# Reading the interface between a minibinder and NusB

A tyrosine stands on a helix of NusB, the transcription antitermination protein of *Rickettsia massiliae*, with both glutamines and hydrophobic side chains for neighbours. A 67-residue minibinder lays its first helix across this mixed surface, while its second helix meets a nearby target loop.

Target sequence: MSSNKINKKSIARIAAVQAIYQNILQNNDDMDDIMQNVLSFYQNNNSITDLPENLKISLSISHFKMLVKSVFENINKLDEIIDNHLTNDKDPAHMPILLRALLRVSICELLFCPTTPAKVVINEYTDIANDMLNEHEIGFVNSVLDKIAKEHTRLI

Starting binder: MSEIEREIKEEFARAVVRYLAKRLLKAYFVEGDDEAWEQFKEFLEKANPETVEIALEVLKMFKEMFQ

Structure prediction before any mutation:
């Protein structure tokens, strides 16, 4: 498999969600440690590195680092946006960690990464949500990202 | 590596497997790339049992979509 079928930025997005998930779950704010740990996982012998040579994956290290750094730099703003989309009877502290991690990364790329078209961002993170979240959570992700894309006008 | 860290990594490894399977099957079913089907079969022949199970679930989704 050439890199034409496997998008290096798509893998970088999955890895970035992983990094932010680890940040939250482990209460680890050492960004460089987290990034090194995640990158080593994608490069070392594990279930995803045991793939056939023609399917060997690689990720865009620059895109991965950009996403993680941008989330850390904007984490309070990102959380405010996420929490403002919750209904009044839902406690932000009870949001599933994976959902929050995915929302932090996806909203961050949508708002702060001008080189990626908003439609591409929405499609990419919807695909990740479909693989990792339940039906209600997937719908919430789609609703939040669509609303932000319409308000941000960068689609134009 | 802690137990929590290992569980996180395994969950995301499964997500990567789903992504790979989806890309190959999309290339075959949507884009008409016959080589992608051969690559998917090779993937099934060489992957561990859990990875094969995940890939077959993705194949089932595509077959239902296009049949």
């Amino acid at each position: 498999m050439s890199s034409n079928k496997i998008n290096k930025k798509s893998i970088a997005r999955i890895a970035a969600v992983q990094a932010i998930y680890q940040n939250i779950l482990q209460n680890n704010d050492d960004m460089d440690d987290i990034m090194q740990n995640v990158l080593s996982f994608y490069q070392n012998n594990n279930s995803i590195t045991d793939l056939p040579e023609n399917l060997k994956i690689s990720l865009s290290i620059s895109h991965f680092k950009m996403l993680v750094k941008s989330v850390f730099e904007n984490i309070n703003k990102l959380d405010e946006i996420i929490d403002n989309h919750l209904t009044n009877d839902k406690d932000p502290a009870h949001m599933p960690i994976l959902l929050r991690a995915l929302l932090r990364v996806s909203i961050c790329e949508l708002l702060f990464c001008p080189t990626t078209p908003a439609k591409v961002v929405i499609n990419e993170y919807t695909d990740i949500a479909n693989d990792m979240l339940n039906e209600h959570e997937i719908g919430f992700v789609n609703s939040v990202l669509d609303k932000i894309a319409k308000e941000h006008t960068r689609l134009i | 590596m802690s137990e929590i860290e290992r569980e996180i990594k395994e969950e995301f490894a499964r997500a990567v497997v789903r992504y790979l399977a989806k890309r190959l099957l999309k290339a075959y079913f949507v884009e008409g790339d016959d080589e992608a089907w051969e690559q998917f079969k090779e993937f099934l022949e060489k992957a561990n049992p859990e990875t094969v199970e995940i890939a077959l679930e993705v194949l089932k989704m595509f077959k239902e979509m296009f049949q």

Every structure and binding outcome here is computed rather than measured. Each candidate carries substitutions in the template, the best binder so far. Residues belong to the binder unless marked as target or NusB residues.

## The first helix and its surroundings

The first candidate changes isoleucine 8 to phenylalanine and alanine 36 to glutamate. Predicted binding is unchanged. The ring lies against target Tyr21, Gln22 and Leu25 just as isoleucine does, so its extra bulk finds no new partner.

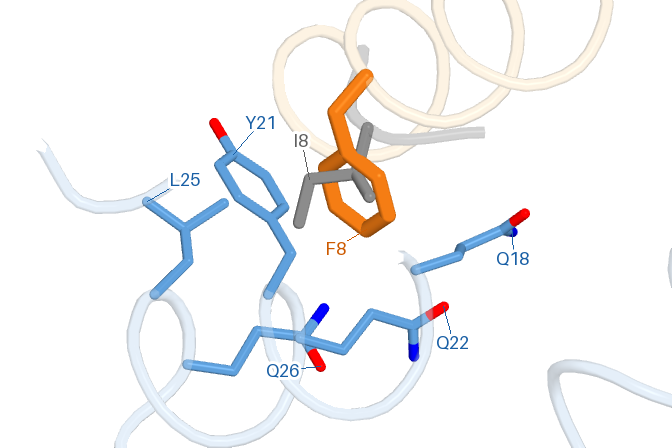
Isoleucine 8 to phenylalanine near target Tyr21, Gln22 and Leu25, with the old side chain gray, the new one orange and target residues blue. Only one of the repeated predictions is pictured each time, with dashes for its possible hydrogen bonds; only those that persist from model to model count as bonds in the text.

With alanine 21 to serine and arginine 23 to glutamine, predicted binding stays level. Position 21 remains off the interface. Gln23 loses arginine's hydrogen bond to the target Lys5 backbone but still touches target Ile6, suggesting that the bond is dispensable.

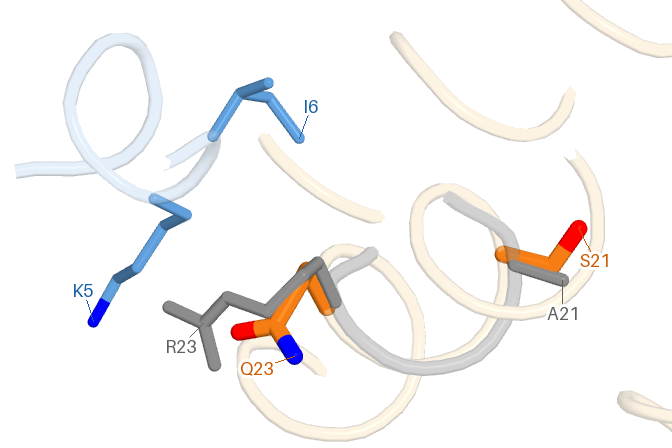
Arginine 23 to glutamine and alanine 21 to serine, with target Lys5 and Ile6.

Combining isoleucine 8 to tryptophan, alanine 13 to asparagine and glutamate 42 to threonine reduces predicted binding. Trp8 additionally reaches target Gln18, and Asn13 bonds to target Asn45, while Thr42 loses the hydrogen bond to target Asn54. The contacts single out no cause.

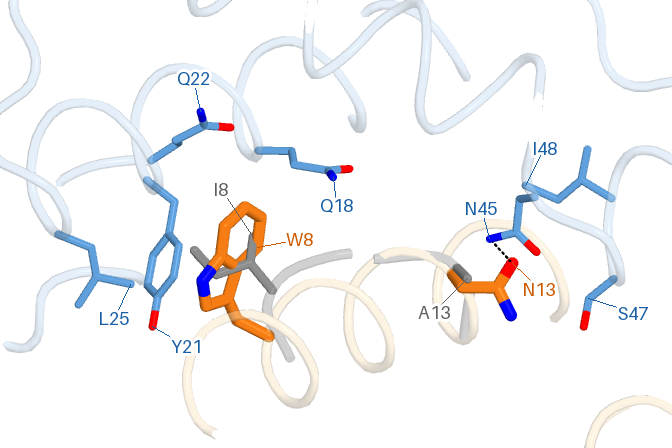
Isoleucine 8 to tryptophan and alanine 13 to asparagine, with target Gln18, Tyr21 and Asn45.

Glutamate 5 to asparagine, leucine 20 to valine and glutamate 42 to methionine leave predicted binding unchanged. Val20 keeps leucine's partners, target Ile6 and Ile57. Hydrogen bonds to target Asn37 and Asn54 disappear, perhaps offset by new contacts such as Met42 against target Pro52.

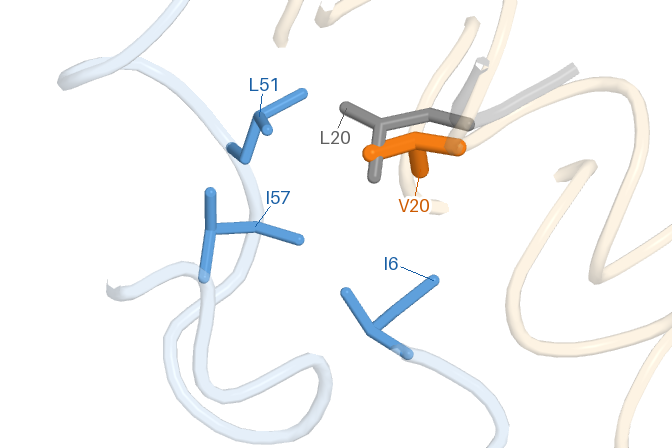
Leucine 20 to valine among target Ile6, Leu51 and Ile57.

Next come lysine 9 to asparagine, asparagine 48 to serine and threonine 51 to alanine. Predicted binding is greatly improved, and this candidate becomes the template. Where lysine bonds to target Asn37, Asn9 bonds to target Gln18 and Gln22, still resting on target Phe41. An amide both donates and accepts hydrogen bonds, which plausibly suits these glutamines. Ser48 replaces a glancing contact with bonds to the backbone of target Ser47 and Asp50, so either site could explain the gain.

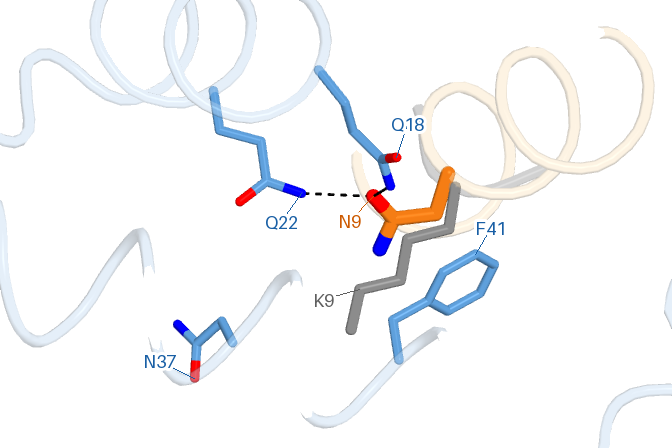
Lysine 9 to asparagine, with target Gln18, Gln22, Asn37 and Phe41.

## The loop around target Pro52

After aspartate 33 to glutamate and glutamate 42 to tryptophan, predicted binding is much the same. Position 33 loses its salt bridge to target Lys5. Trp42 preserves both the packing against target Pro52 and a hydrogen bond to target Asn54.

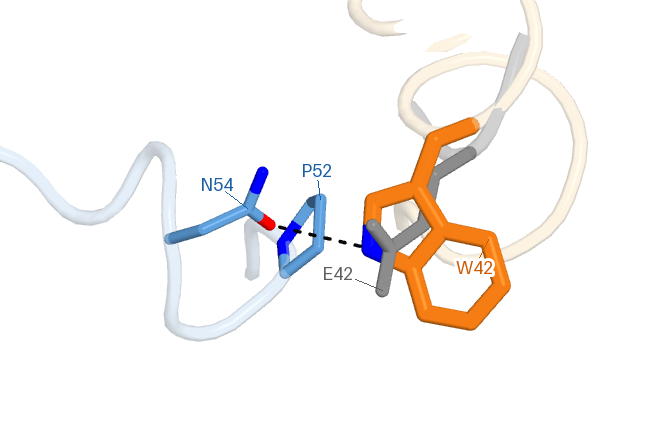
Glutamate 42 to tryptophan beside target Pro52 and Asn54.

Arginine 14 to alanine, glutamate 42 to aspartate and glutamate 50 to serine together reduce predicted binding. Positions 14 and 50 let go of target Ile48, and Asp42 only grazes target Pro52. Although Ser50 bonds to target Ser47, the shorter side chains seem to cover this loop less well.

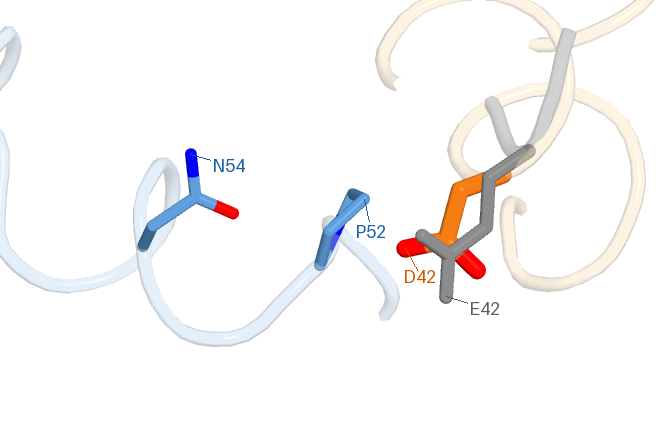
Glutamate 42 to aspartate beside target Pro52 and Asn54.

## The middle and far end of the first helix

The candidate with alanine 15 to valine, leucine 20 to isoleucine and lysine 46 to threonine shows unchanged predicted binding. The binder shifts, with Val15 adding target Ile14 and Ile20 adding target Leu55. Thr46 largely leaves target Pro52, so gains and losses may cancel.

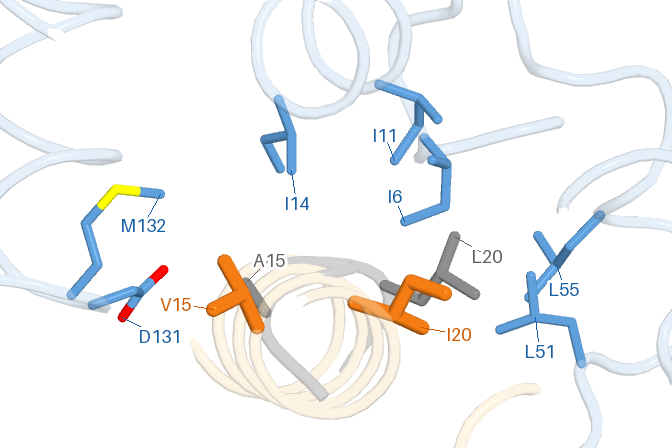
Leucine 20 to isoleucine and alanine 15 to valine, with target Ile6, Ile14, Leu55 and Met132.

When arginine 23 to tryptophan joins leucine 24 to tyrosine and glutamate 42 to asparagine, predicted binding is reduced. Trp23 lies against the target's amino terminus, but Tyr24 gives up leucine's hydrophobic contact with target Leu55. Asn42 loses its hold on target Pro52 and Asn54, so a looser grip on that loop may be responsible.

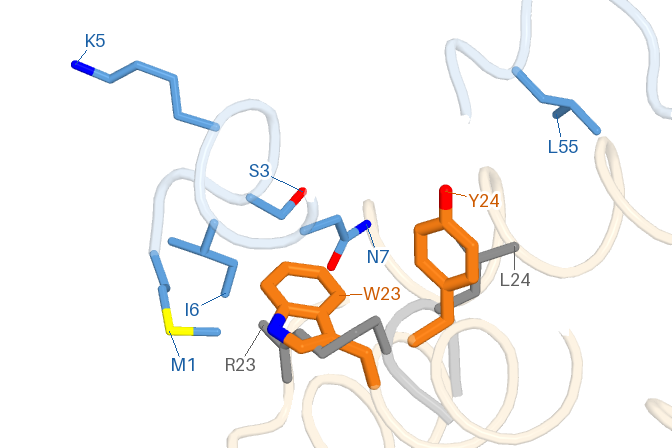
Arginine 23 to tryptophan and leucine 24 to tyrosine, with target Met1, Ser3, Ile6 and Leu55.

Alanine 13 to glycine, arginine 14 to glutamate and glutamine 39 to leucine make no appreciable difference to predicted binding. Glycine lacks the methyl group that meets target Phe41 and Ile48, while Glu14 still touches that isoleucine despite the reversed charge. Leu39 trades a bond to target Ser3 for contact with target Asn54.

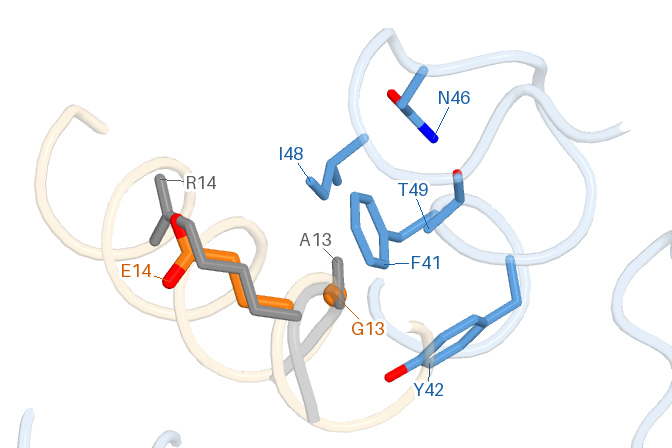
Alanine 13 to glycine and arginine 14 to glutamate, near target Phe41 and Ile48.

With phenylalanine 12 to leucine, glutamate 42 to tryptophan and serine 48 to asparagine, predicted binding is greatly reduced. Phe12 sits among target Val17, Gln18, Tyr21, Leu98 and Met132; leucine misses the valine and tyrosine, and the binder shifts. Asn48 also loses the backbone bond to target Asp50. Since Trp42 is tolerated in an earlier candidate, positions 12 and 48 are the likelier causes.

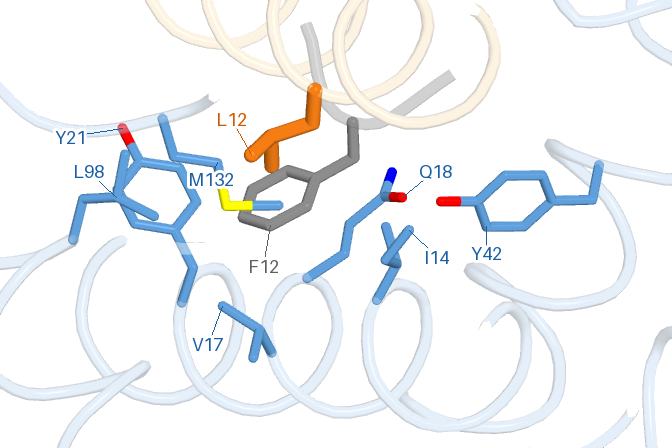
Phenylalanine 12 to leucine among target Val17, Tyr21, Leu98 and Met132.

Tyrosine 19 to leucine, lysine 22 to histidine and glutamate 31 to threonine probably reduce predicted binding. Leu19 touches target Ser10 and Ile14 but has no hydroxyl to bond to the target Asn7 backbone. Positions 22 and 31 lose only marginal contacts.

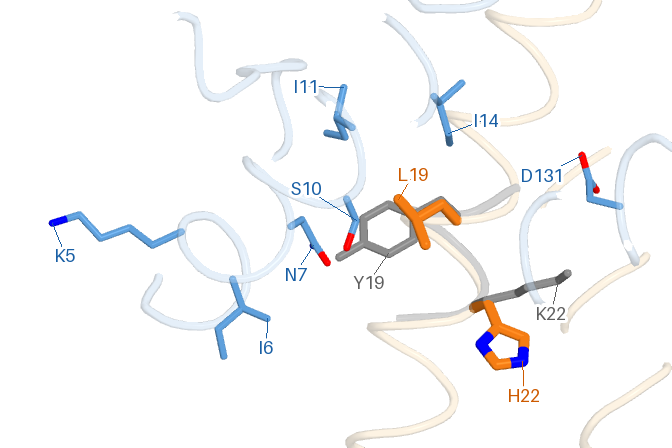
Tyrosine 19 to leucine and lysine 22 to histidine, with target Asn7, Ser10, Ile14 and Asp131.

For valine 17 to isoleucine with arginine 23 to glutamine, predicted binding holds steady. Position 17 exchanges target Ile48 and Thr49 for another nonpolar partner, target Leu51. Gln23 again forgoes the backbone bond to target Lys5 at no evident cost.

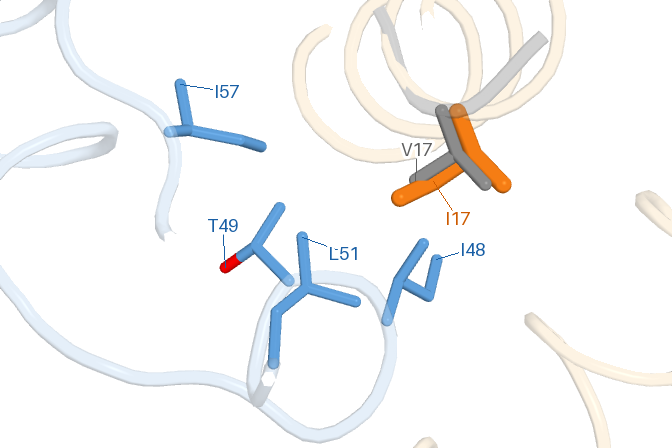
Valine 17 to isoleucine, with target Ile48, Thr49 and Leu51.

Pairing alanine 13 to glycine with arginine 14 to leucine also leaves predicted binding unchanged. Both positions loosen their contact with target Ile48. The binder shifts, and new contacts from Ser2 and Ile4 to target Gln26 may compensate.

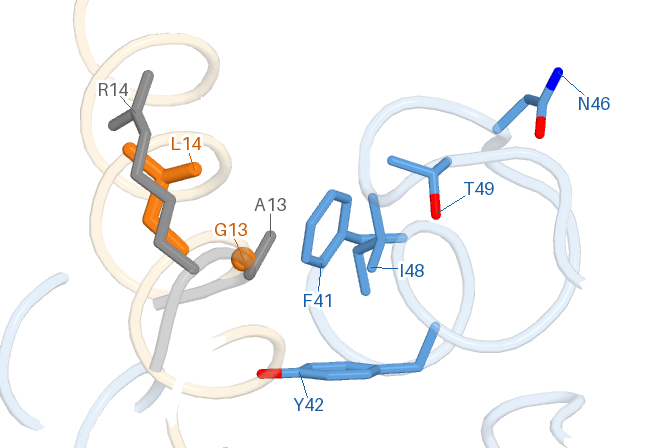
Alanine 13 to glycine and arginine 14 to leucine, near target Phe41 and Ile48.

## Along the binding face, from target Asn37 to Ile6

Another candidate carries glutamate 11 to phenylalanine, phenylalanine 12 to isoleucine and aspartate 33 to asparagine. Predicted binding is reduced. Ile12 retains only target Gln18, and neutral Asn33 cannot form the salt bridge to target Lys5. Phe11 picks up target Leu98 and Met132, but a neighbouring ring apparently does not make up for these losses.

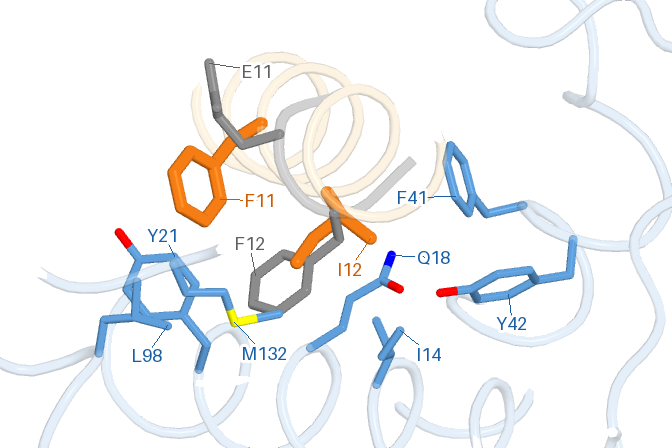
Phenylalanine 12 to isoleucine and glutamate 11 to phenylalanine, with target Gln18, Tyr21, Leu98 and Met132.

Glutamate 5 to glutamine, alanine 13 to glycine and lysine 46 to glutamate improve predicted binding, giving a new template. Position 5 moves its hydrogen bond from target Gln26 to target Asn37, which Asn9 now also engages. Glu46 stays against target Pro52, and Gly13 only brushes the target. The extended amide network is a plausible cause, though no substitution is tested alone.

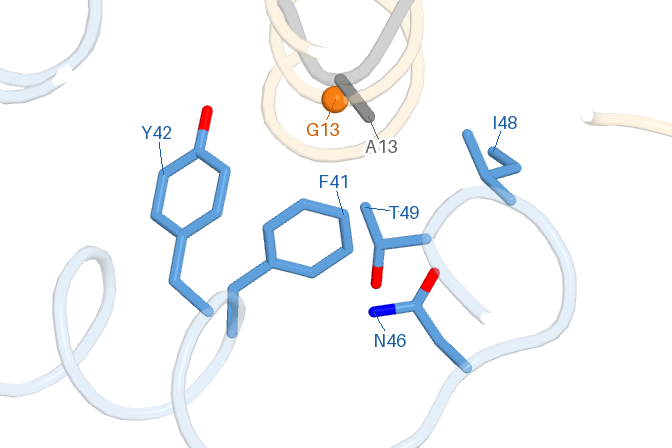
Alanine 13 to glycine near target Phe41, Tyr42, Ile48 and Thr49.

With arginine 6 to glutamate and leucine 20 to valine, predicted binding is slightly improved, and both enter the template. Val20 keeps target Ile6 and exchanges target Ile57 for target Leu51, while position 6 has no lasting contact before or after. These contacts do not clearly explain the gain.

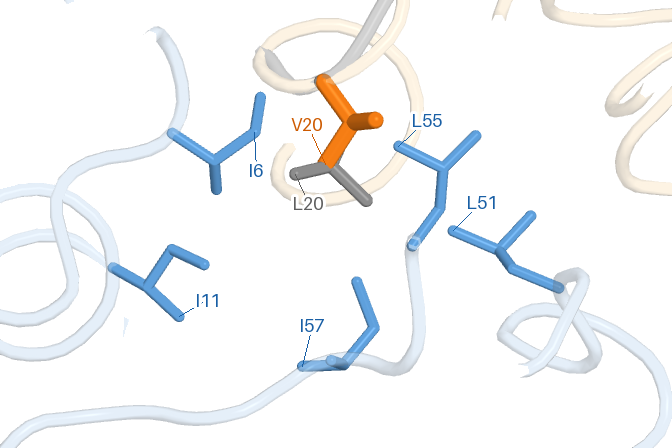
Leucine 20 to valine, with target Ile6, Leu51 and Ile57.

Valine 17 to tyrosine and tyrosine 19 to serine greatly reduce predicted binding. Tyr17 gains hydrogen bonds to target Asn45 and Ser47, but Ser19 loses the bond to target Asn7 and scarcely reaches target Ser10, Ile11 and Ile14. The binder shifts, perhaps through lost packing at position 19, added bulk at 17, or both.

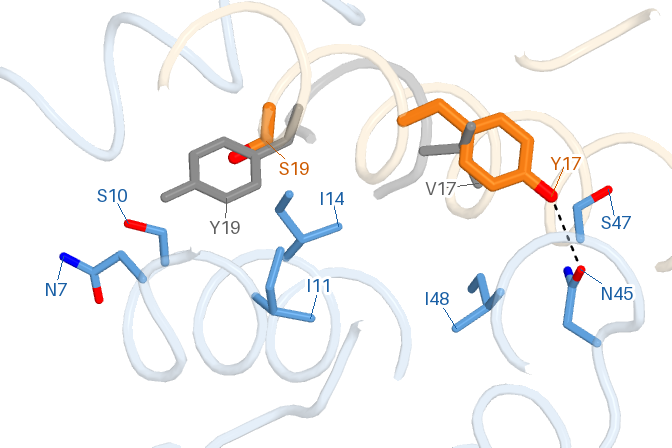
Tyrosine 19 to serine and valine 17 to tyrosine, with target Asn7, Ile11, Ile14, Asn45 and Ser47.

After methionine 1 to threonine, asparagine 9 to tyrosine and alanine 47 to leucine, predicted binding is sharply reduced. Tyr9 keeps target Asn37 and Phe41 but loses the bonds to target Gln18 and Gln22, suggesting that a large ring cannot replace the compact amide. Positions 1 and 47 also lose their partners, target Gln26 and Leu51, and may share the blame.

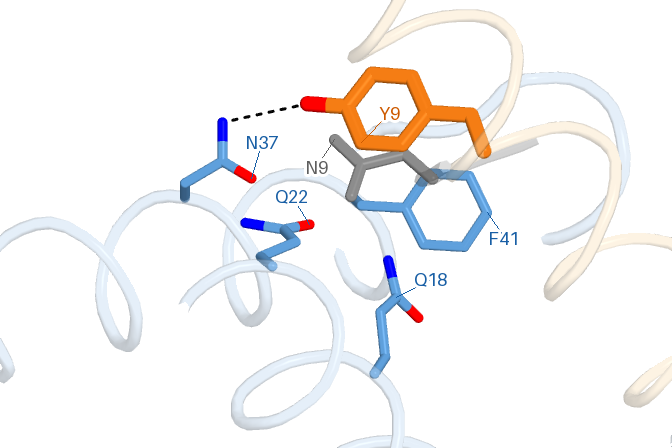
Asparagine 9 to tyrosine, with target Gln18, Gln22, Asn37 and Phe41.

## The whole interface

The best design carries Gln5, Glu6, Asn9, Gly13, Val20, Glu46, Ser48 and Ala51, and its predicted binding is greatly improved over the start.

Final binder: MSEIQEEINEEFGRAVVRYVAKRLLKAYFVEGDDEAWEQFKEFLEEASPEAVEIALEVLKMFKEMFQ

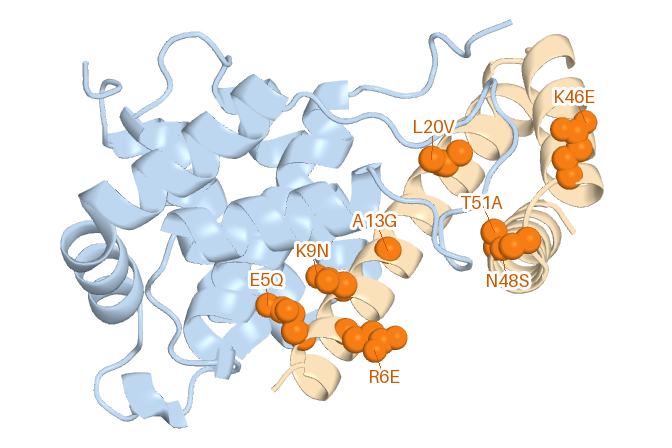
The final complex, with the target pale blue, the binder pale orange and side chains that differ from the start as orange spheres.

The predictions favor aromatic anchors on the first helix: Phe12 in the largely hydrophobic pocket beside target Tyr21, and Tyr19 lying against target Ile11 and Ile14 while bonding to the target Asn7 backbone. They also favor neutral amides at positions 5 and 9, facing target Gln18, Gln22 and Asn37, and a small serine at 48 that bonds to the target loop's backbone. Aliphatic side chains suit positions 8, 20 and 24, while positions 13, 14 and 23 allow some variety.

Because substitutions come in groups, these preferences remain inferences. On that footing, the predictions argue against smaller side chains at 12 or 19, tyrosine at 9, and short polar residues at 42, where glutamate reaches both Pro52 and Asn54 of the target.